# Mutations at a nanobody interface with bacterial triosephosphate isomerase

The binder, a nanobody, covers two helices and their neighbouring loops on a bacterial triosephosphate isomerase. Every structure and binding outcome described here comes from computational prediction rather than measurement.

Target sequence: MKYRKPVIAGNWKMNTDIESGIKLVKEILDLSDSIANVEKIVCPPFVSLTSIARALNGSSIQLGAQNVNANENGSFTGEISTTMLRGLISHVIIGHSERRMFNGESSNQVAAKAITVSNAGIVPILCVGEDLSIRKTGKAANFVTKQLKASLKGFLNWESLIIAYEPIWAIGTGEAATSGQAQEMAAICRKVIYQLSPDVADSVRVLYGGSVNSGNVAELLIQPDIDGALVGGASLKAKEFSNLIRIASSN

Starting nanobody: QVKLQQSGGGLVQPGGSLRLSCAASESLEKLDIIGWYRQAPGNQRELVATIINDGSANYADSVKGRFTISRDNAKNTVYLQMNNLEPGDTAVYYCNLAKLKDDADFDEYWGQGTQVTVSS

Predicted complex (target, then binder):
Amino acid sequence: MKYRKPVIAGNWKMNTDIESGIKLVKEILDLSDSIANVEKIVCPPFVSLTSIARALNGSSIQLGAQNVNANENGSFTGEISTTMLRGLISHVIIGHSERRMFNGESSNQVAAKAITVSNAGIVPILCVGEDLSIRKTGKAANFVTKQLKASLKGFLNWESLIIAYEPIWAIGTGEAATSGQAQEMAAICRKVIYQLSPDVADSVRVLYGGSVNSGNVAELLIQPDIDGALVGGASLKAKEFSNLIRIASSN
Amino acid sequence: QVKLQQSGGGLVQPGGSLRLSCAASESLEKLDIIGWYRQAPGNQRELVATIINDGSANYADSVKGRFTISRDNAKNTVYLQMNNLEPGDTAVYYCNLAKLKDDADFDEYWGQGTQVTVSS
Repeated sequence: MKYRKPVIAGNWKMNTDIESGIKLVKEILDLSDSIANVEKIVCPPFVSLTSIARALNGSSIQLGAQNVNANENGSFTGEISTTMLRGLISHVIIGHSERRMFNGESSNQVAAKAITVSNAGIVPILCVGEDLSIRKTGKAANFVTKQLKASLKGFLNWESLIIAYEPIWAIGTGEAATSGQAQEMAAICRKVIYQLSPDVADSVRVLYGGSVNSGNVAELLIQPDIDGALVGGASLKAKEFSNLIRIASSN
Repeated sequence: QVKLQQSGGGLVQPGGSLRLSCAASESLEKLDIIGWYRQAPGNQRELVATIINDGSANYADSVKGRFTISRDNAKNTVYLQMNNLEPGDTAVYYCNLAKLKDDADFDEYWGQGTQVTVSS
């Protein structure tokens, strides 16, 4: 199997302010900047991107956004475009379950974001995942397959894509998918990539986006189709986040 | 219900050019995802070019530099200009419209298909 460099991406969600965000990222830098053989990404809120970019300058930690508008400019008061973010970030989270659930984001909108983002030279971290009601029906694989295909409609920049599988039923609950459950769904995601672009399927990184901590991350990362984590709450604790990075670098 | 009417295919020698057209029965919206797919006999249908917004376009590696997708919003028409054609480009070409909708699942429409044959 082809080696895939692990990815640890911290989704700060709606947490920190400018001052505490700078403090957090400096602590993460102190603990993890020297750790090699792992991609390290922090995704703070929009308001903190410029200050965090300055703090990260010259470091090995990459900067991402938590969202973007699919339009490159225009009459979209309050929205942030790829034109505004170009040169500032390297990655952007799109299709996150909280945006699908609380902001009405459809897979069509996610597909438009993926195309626009990749055209701007920014790597999308594209999130998919089923809720508990769908998992209970036994149709999780079918649902995630359809959601990922729809979210990748029209996509052609396969070198610049990361997938995150989010078992929504496990996000924020302290409940984690077993490594077997996570592997099953990561493999489904890779199968979809194989159907859409066979040549890149073995190189696209697939992340686990459920509850992750020092106690479970190693077991997740030995799975054949799991290449890292999209970390929520633990990304706000510099020591815990840096531990996840260190464990990922050893696999 | 959107209808997509294709035109412009045919037989051409290697190195030649063709322009495919795909006219939509309704206005093309800015975030509609419009693509050209092709399918050779015995193969799966593959995406070769995508256009979104008024000019944000992407291409499969196999056609990059040779094919150009464009749209004319006044005519509700999308074009695929195919230059320096190779025998491997022989396929039925389909245009595809993925319409962005509020709260709905993906609305997808296909053209009828246009044969392109590259042969000496």

Numbering is sequential along each chain and follows no antibody scheme. In the starting design, the initial lead, binder Y37, N96, A98 and E108 surround target K153, while binder L47 and T50 meet target G154.

## 1. L100Q

Binder L100, in CDR3, rests against target N108 and Q109. The L100Q mutant is set against the current lead, and its predicted binding is superior.

Q100 stays against target N108 and hydrogen-bonds to target S106, while the backbone of binder L31 gains a hydrogen bond to N108. An amide probably suits this polar patch better than a hydrocarbon. L100Q is carried forward.

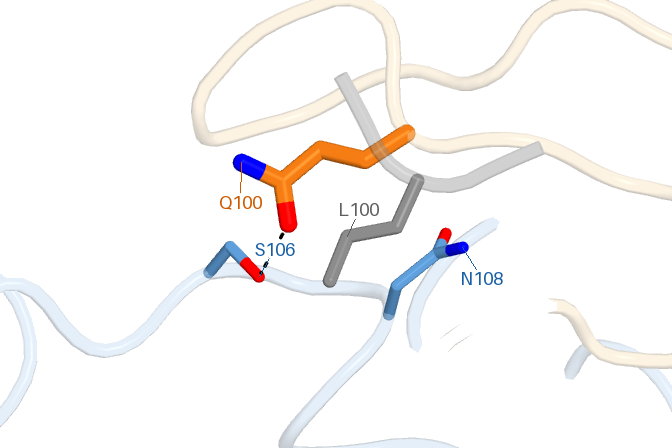
L100Q beside target S106 and N108 (blue), with the old side chain (gray) overlaid on the pose of the new one (orange). Dashes in these pictures mark polar contacts in a single prediction; some don't hold up in repeat predictions, and the text doesn't count them.

## 2. I33F, A57T and N96D

Binder I33 (CDR1) contacts target N108 and K153, the A57 backbone (CDR2) hydrogen-bonds to target N119, and N96 (CDR3) hydrogen-bonds to target K153. In this mutant, the modelled association is far weaker than in the current lead.

D96 forms a salt bridge with target K153, F33 shifts toward target G154, and T57 only grazes N119. Binder T50 loses its hydrogen bond to G154, possibly through crowding by the ring, although no mutation is isolated.

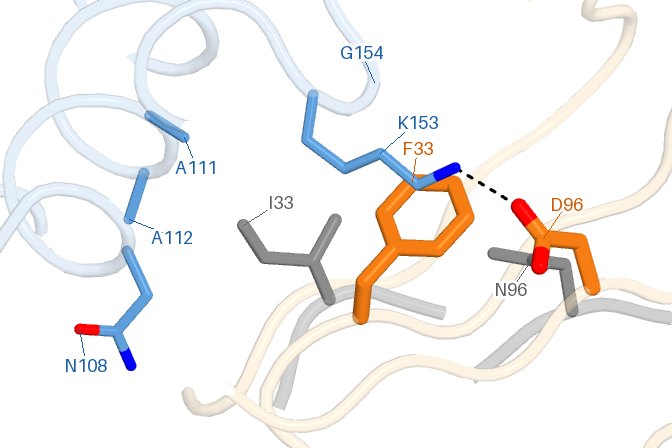
I33F and N96D with target N108, A111, A112, K153 and G154.

## 3. N96E

Binder N96, a hydrogen-bond partner of target K153, becomes glutamate. The mutant is predicted to bind less tightly than the current lead.

E96 makes a salt bridge with the lysine, but the hydrogen bonds from binder Y37 to K153 and from binder L31 to target N108 disappear. The longer, charged side chain may disturb the arrangement around a lysine that already has an acidic partner.

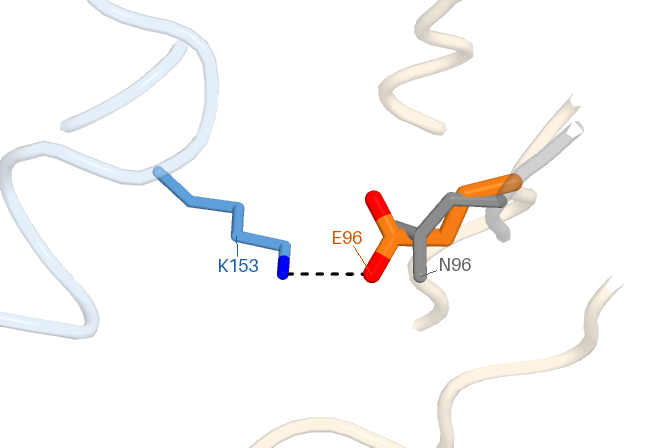
N96E beside target K153.

## 4. A98I

Binder A98, in CDR3, lies against target K153. With A98I, the binder is a weaker predicted hit than the current lead.

I98 reaches target N108 as well as K153, while binder L31 and I33 lose their contacts with N108. The branched side chain seems to displace CDR1 from space that alanine leaves free.

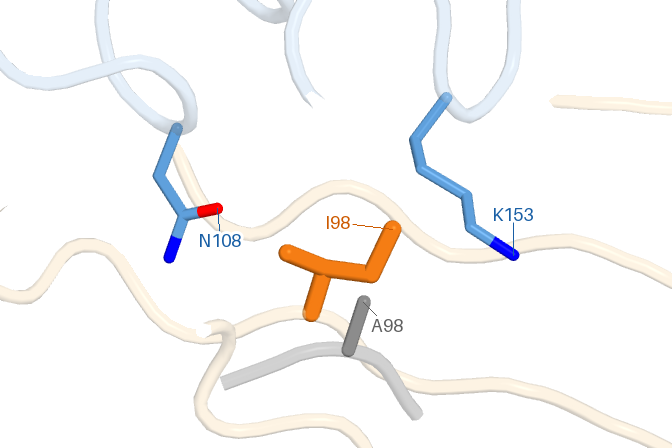
A98I with target N108 and K153.

## 5. A57N, N96H and K99R

The binder's A57 backbone hydrogen-bonds to target N119 and its N96 to target K153, while K99 in CDR3 only brushes target N108. Compared with the current lead, the mutant shows far inferior computed binding.

It cannot be placed reliably on the target, so contacts offer no explanation and the mutations cannot be judged separately.

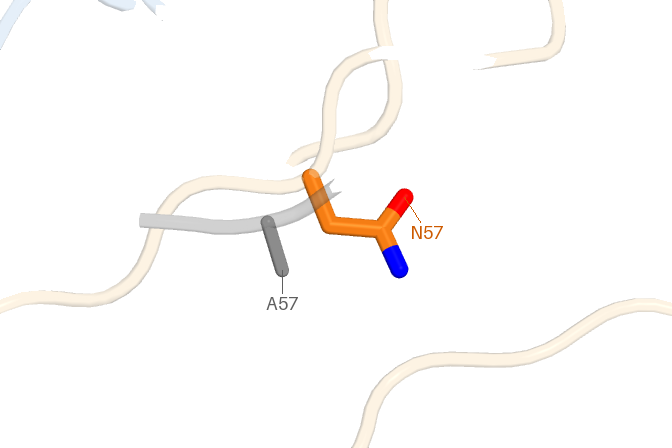
A57N, with no target residue near enough to be drawn.

## 6. I33F, I52V and D105F

Binder I33 touches target N108 and K153, I52 (CDR2) sits against target A112 and I115, and D105 (CDR3) skims target K146 and A150. In this mutant, attachment is expected to be much weaker than in the current lead.

No dependable binding geometry emerges. I33F also appears in mutant 2, which casts suspicion on it, but both times it accompanies other changes.

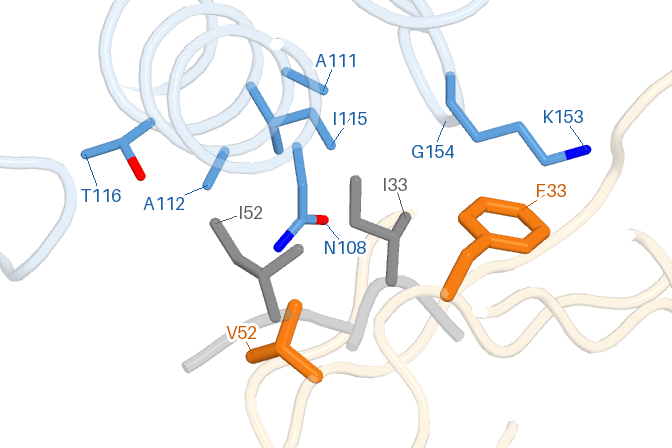
I33F and I52V near target N108, A112, I115 and K153.

## 7. T50F, A104T and D105W

Binder T50 (CDR2) hydrogen-bonds to the backbone of target G154, A104 (CDR3) contacts target F143 and Q147, and D105 lightly touches target K146 and A150. The modelled complex holds together far less tightly than that of the current lead.

The binder's placement is uncertain, leaving the cause unresolved. Phenylalanine lacks the hydroxyl of T50, and all three mutations add bulk, so either factor could contribute.

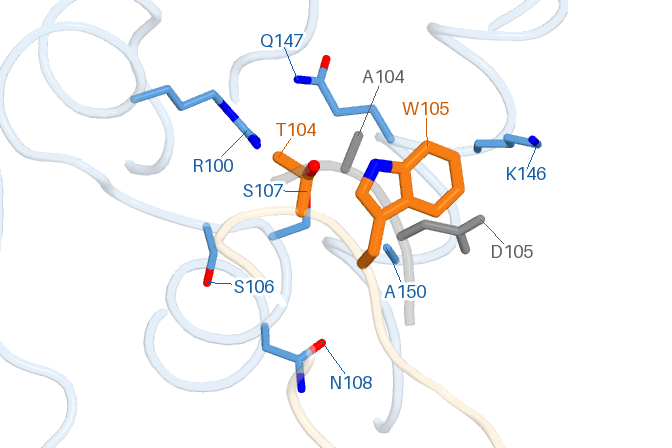
A104T and D105W laid onto the earlier design's pose, near target S107, K146, Q147 and A150.

## 8. L31R, D103S and F106L

Binder L31 (CDR1) touches target Q109 and hydrogen-bonds through its backbone to target N108. In CDR3, the D103 backbone bonds to target S107, and F106 lies on target A150 and K153. With these mutations, the binder is a stronger predicted hit than the current lead.

R31 preserves the leucine's contacts, S103 keeps the backbone pairing with S107, and L106 additionally reaches N108. Binder A104 gains a backbone hydrogen bond to S107, and binder D105 settles against target K146. CDR3 may be seated more closely, though this comparison cannot apportion the credit. All three mutations are carried forward.

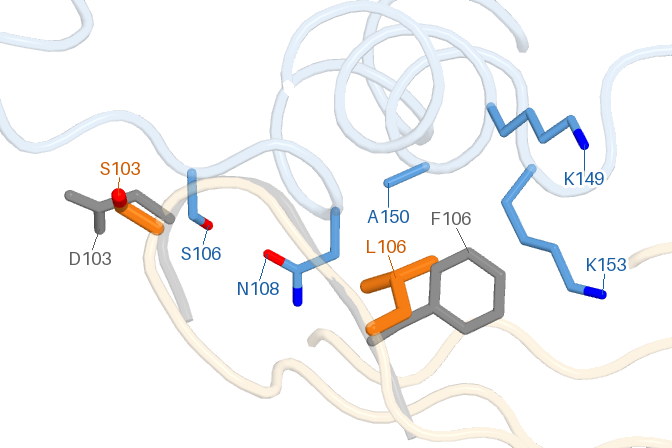
F106L and D103S with target S106, N108, K149, A150 and K153.

## 9. L106F

Binder L106, which contacts target N108, A150 and K153, reverts to phenylalanine. Set against the current lead, the mutant has inferior predicted binding.

F106 keeps A150 and K153 but loses N108. This reversion indicates that leucine contributes to the gain in mutant 8, probably because its branched shape fits the site better than a flat ring. L106 is retained.

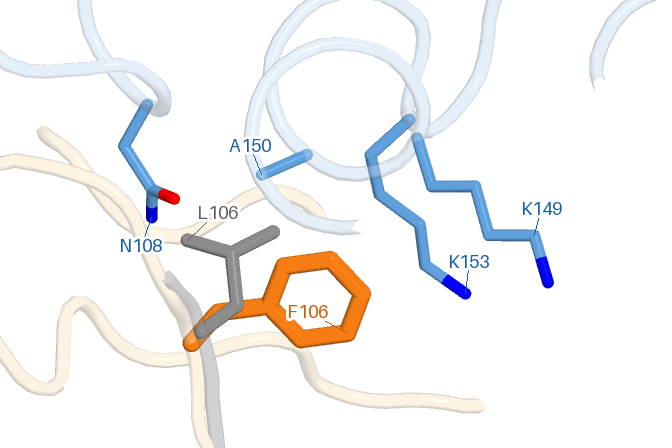
L106F with target N108, K149, A150 and K153.

## 10. N53Q

Binder N53, in CDR2, makes only glancing contact with target A70, N71 and A112. In the N53Q mutant, computed binding is about as strong as in the current lead.

Q53 remains equally peripheral, which may explain the tolerance. Hydrogen bonds appear from binder R31 to target Q109 and from binder D54 to the target E72 backbone, without evident benefit. The mutation is not kept.

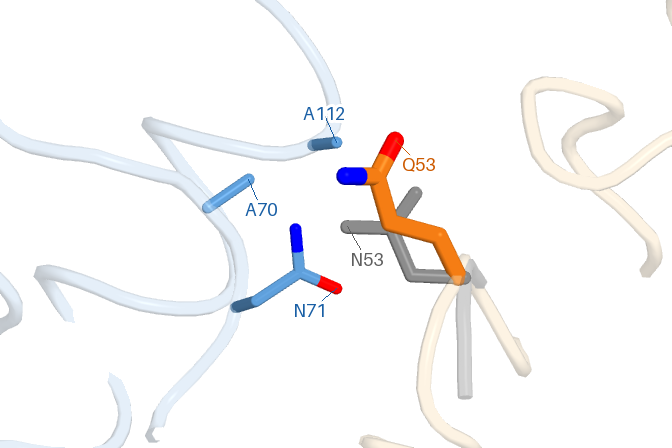
N53Q near target A70, N71 and A112.

## 11. I33W

Binder I33, lying against target N108 and K153, becomes tryptophan. The mutant is predicted to bind far less tightly than the current lead.

W33 hydrogen-bonds to N108 and spreads onto target A111, A112 and I115, but binder T50 loses both its hydrogen bond and its packing with target G154. The indole plausibly props the surfaces apart, echoing the T50 bond lost alongside F33 in mutant 2.

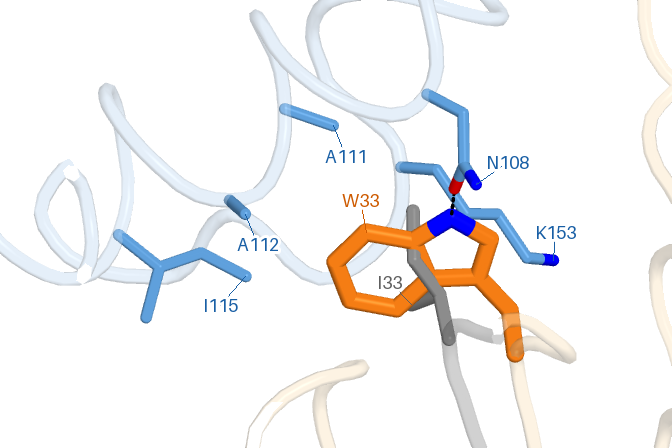
I33W with target N108, A111, A112, I115 and K153.

## 12. I33Q, T50N and N96W

Binder I33 contacts target N108 and K153, while binder T50 and N96 hydrogen-bond to target G154 and K153, respectively. With these mutations, the binder is a much weaker modelled hit than the current lead.

Q33 bonds to the K153 backbone, W96 merely leans on that lysine, and N50 scarcely reaches G154. Binder Y37 and A98 also lose K153. Disruption around this target loop probably explains the decline, though individual effects remain unknown.

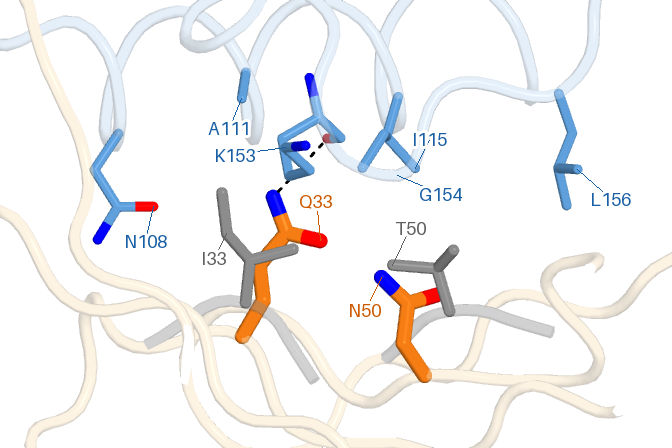
I33Q and T50N near target N108, I115, K153 and G154.

## 13. K30S, N53S and A104S

Binder K30 (CDR1) has no persistent target contact, and N53 grazes target A70, N71 and A112. Binder A104 touches target F143 and bonds through its backbone to target S107. Against the current lead, the mutant's predicted binding is inferior.

S104 keeps the alanine's contacts, but binder I52 loses target I115 and binder D105 loses target K146. Contacts at the mutated positions do not clearly explain the result.

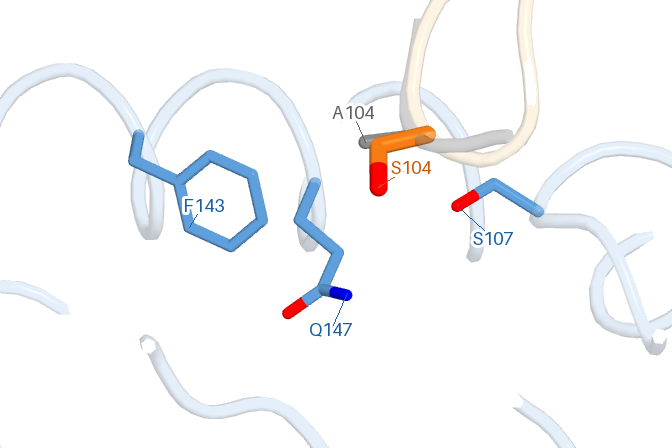
A104S with target S107, F143 and Q147.

## 14. K30N, N53M and L106T

Binder K30 has no steady partner, N53 skims the target around N71, and L106 nestles against target N108, A150 and K153. In this mutant, the expected association is far weaker than in the current lead.

M53 rests on N71, whereas T106 loses K153 and hardly reaches N108 or A150. The shorter, more polar threonine may underfill the site, although the other mutations could contribute.

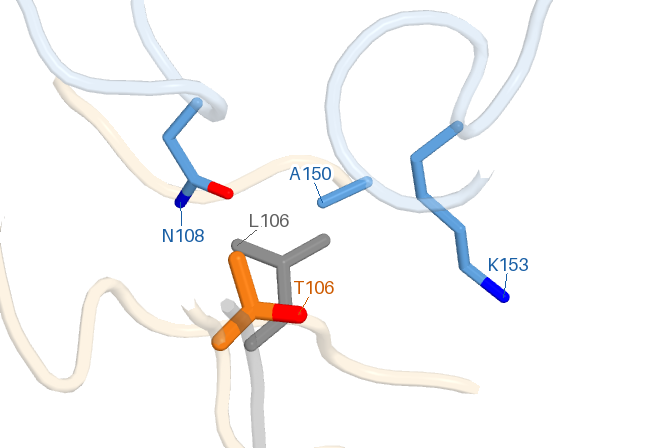
L106T with target N108, A150 and K153.

## What the predictions favor

The best design is mutant 8, carrying L31R, L100Q, D103S and F106L. Its interface is modelled with confidence, and its predicted binding is far better than that of the starting nanobody.

Final sequence: QVKLQQSGGGLVQPGGSLRLSCAASESLEKRDIIGWYRQAPGNQRELVATIINDGSANYADSVKGRFTISRDNAKNTVYLQMNNLEPGDTAVYYCNLAKQKDSADLDEYWGQGTQVTVSS

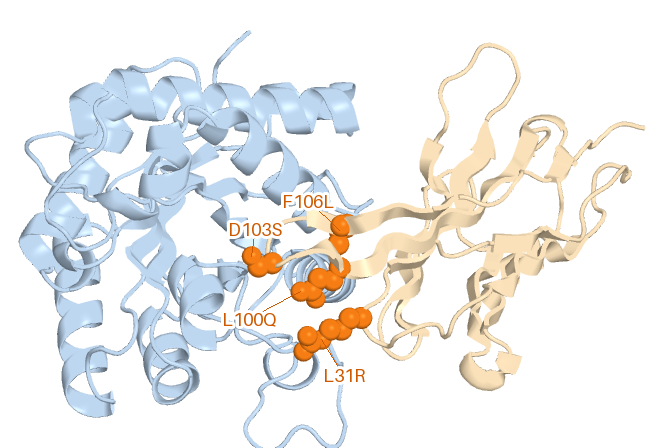
The final complex, with the target pale blue, the binder pale orange and side chains that differ from the start as orange spheres.

The predictions favor enclosing target K153 with hydrogen bonds from binder Y37 and a neutral N96, a salt bridge from binder E108, and a small alanine at binder position 98. Medium-sized aliphatic side chains at binder positions 33 and 106 span target N108 and K153. Nearby, the small, polar T50 of the binder holds the target G154 backbone, and its hydrophobic I52 covers target A112 and I115.

Along target S106 to N108, the models prefer polar contacts, supplied by glutamine at binder position 100 and the backbone at 31, 103 and 104. The separate value of the R31 and S103 side chains is untested.

The predictions argue against aromatic rings at binder positions 33 and 106, extra bulk at 98 and an acid at 96. On this surface, a new salt bridge or broader packing tends to lower predicted binding when it displaces existing hydrogen bonds to target N108, K153 or G154.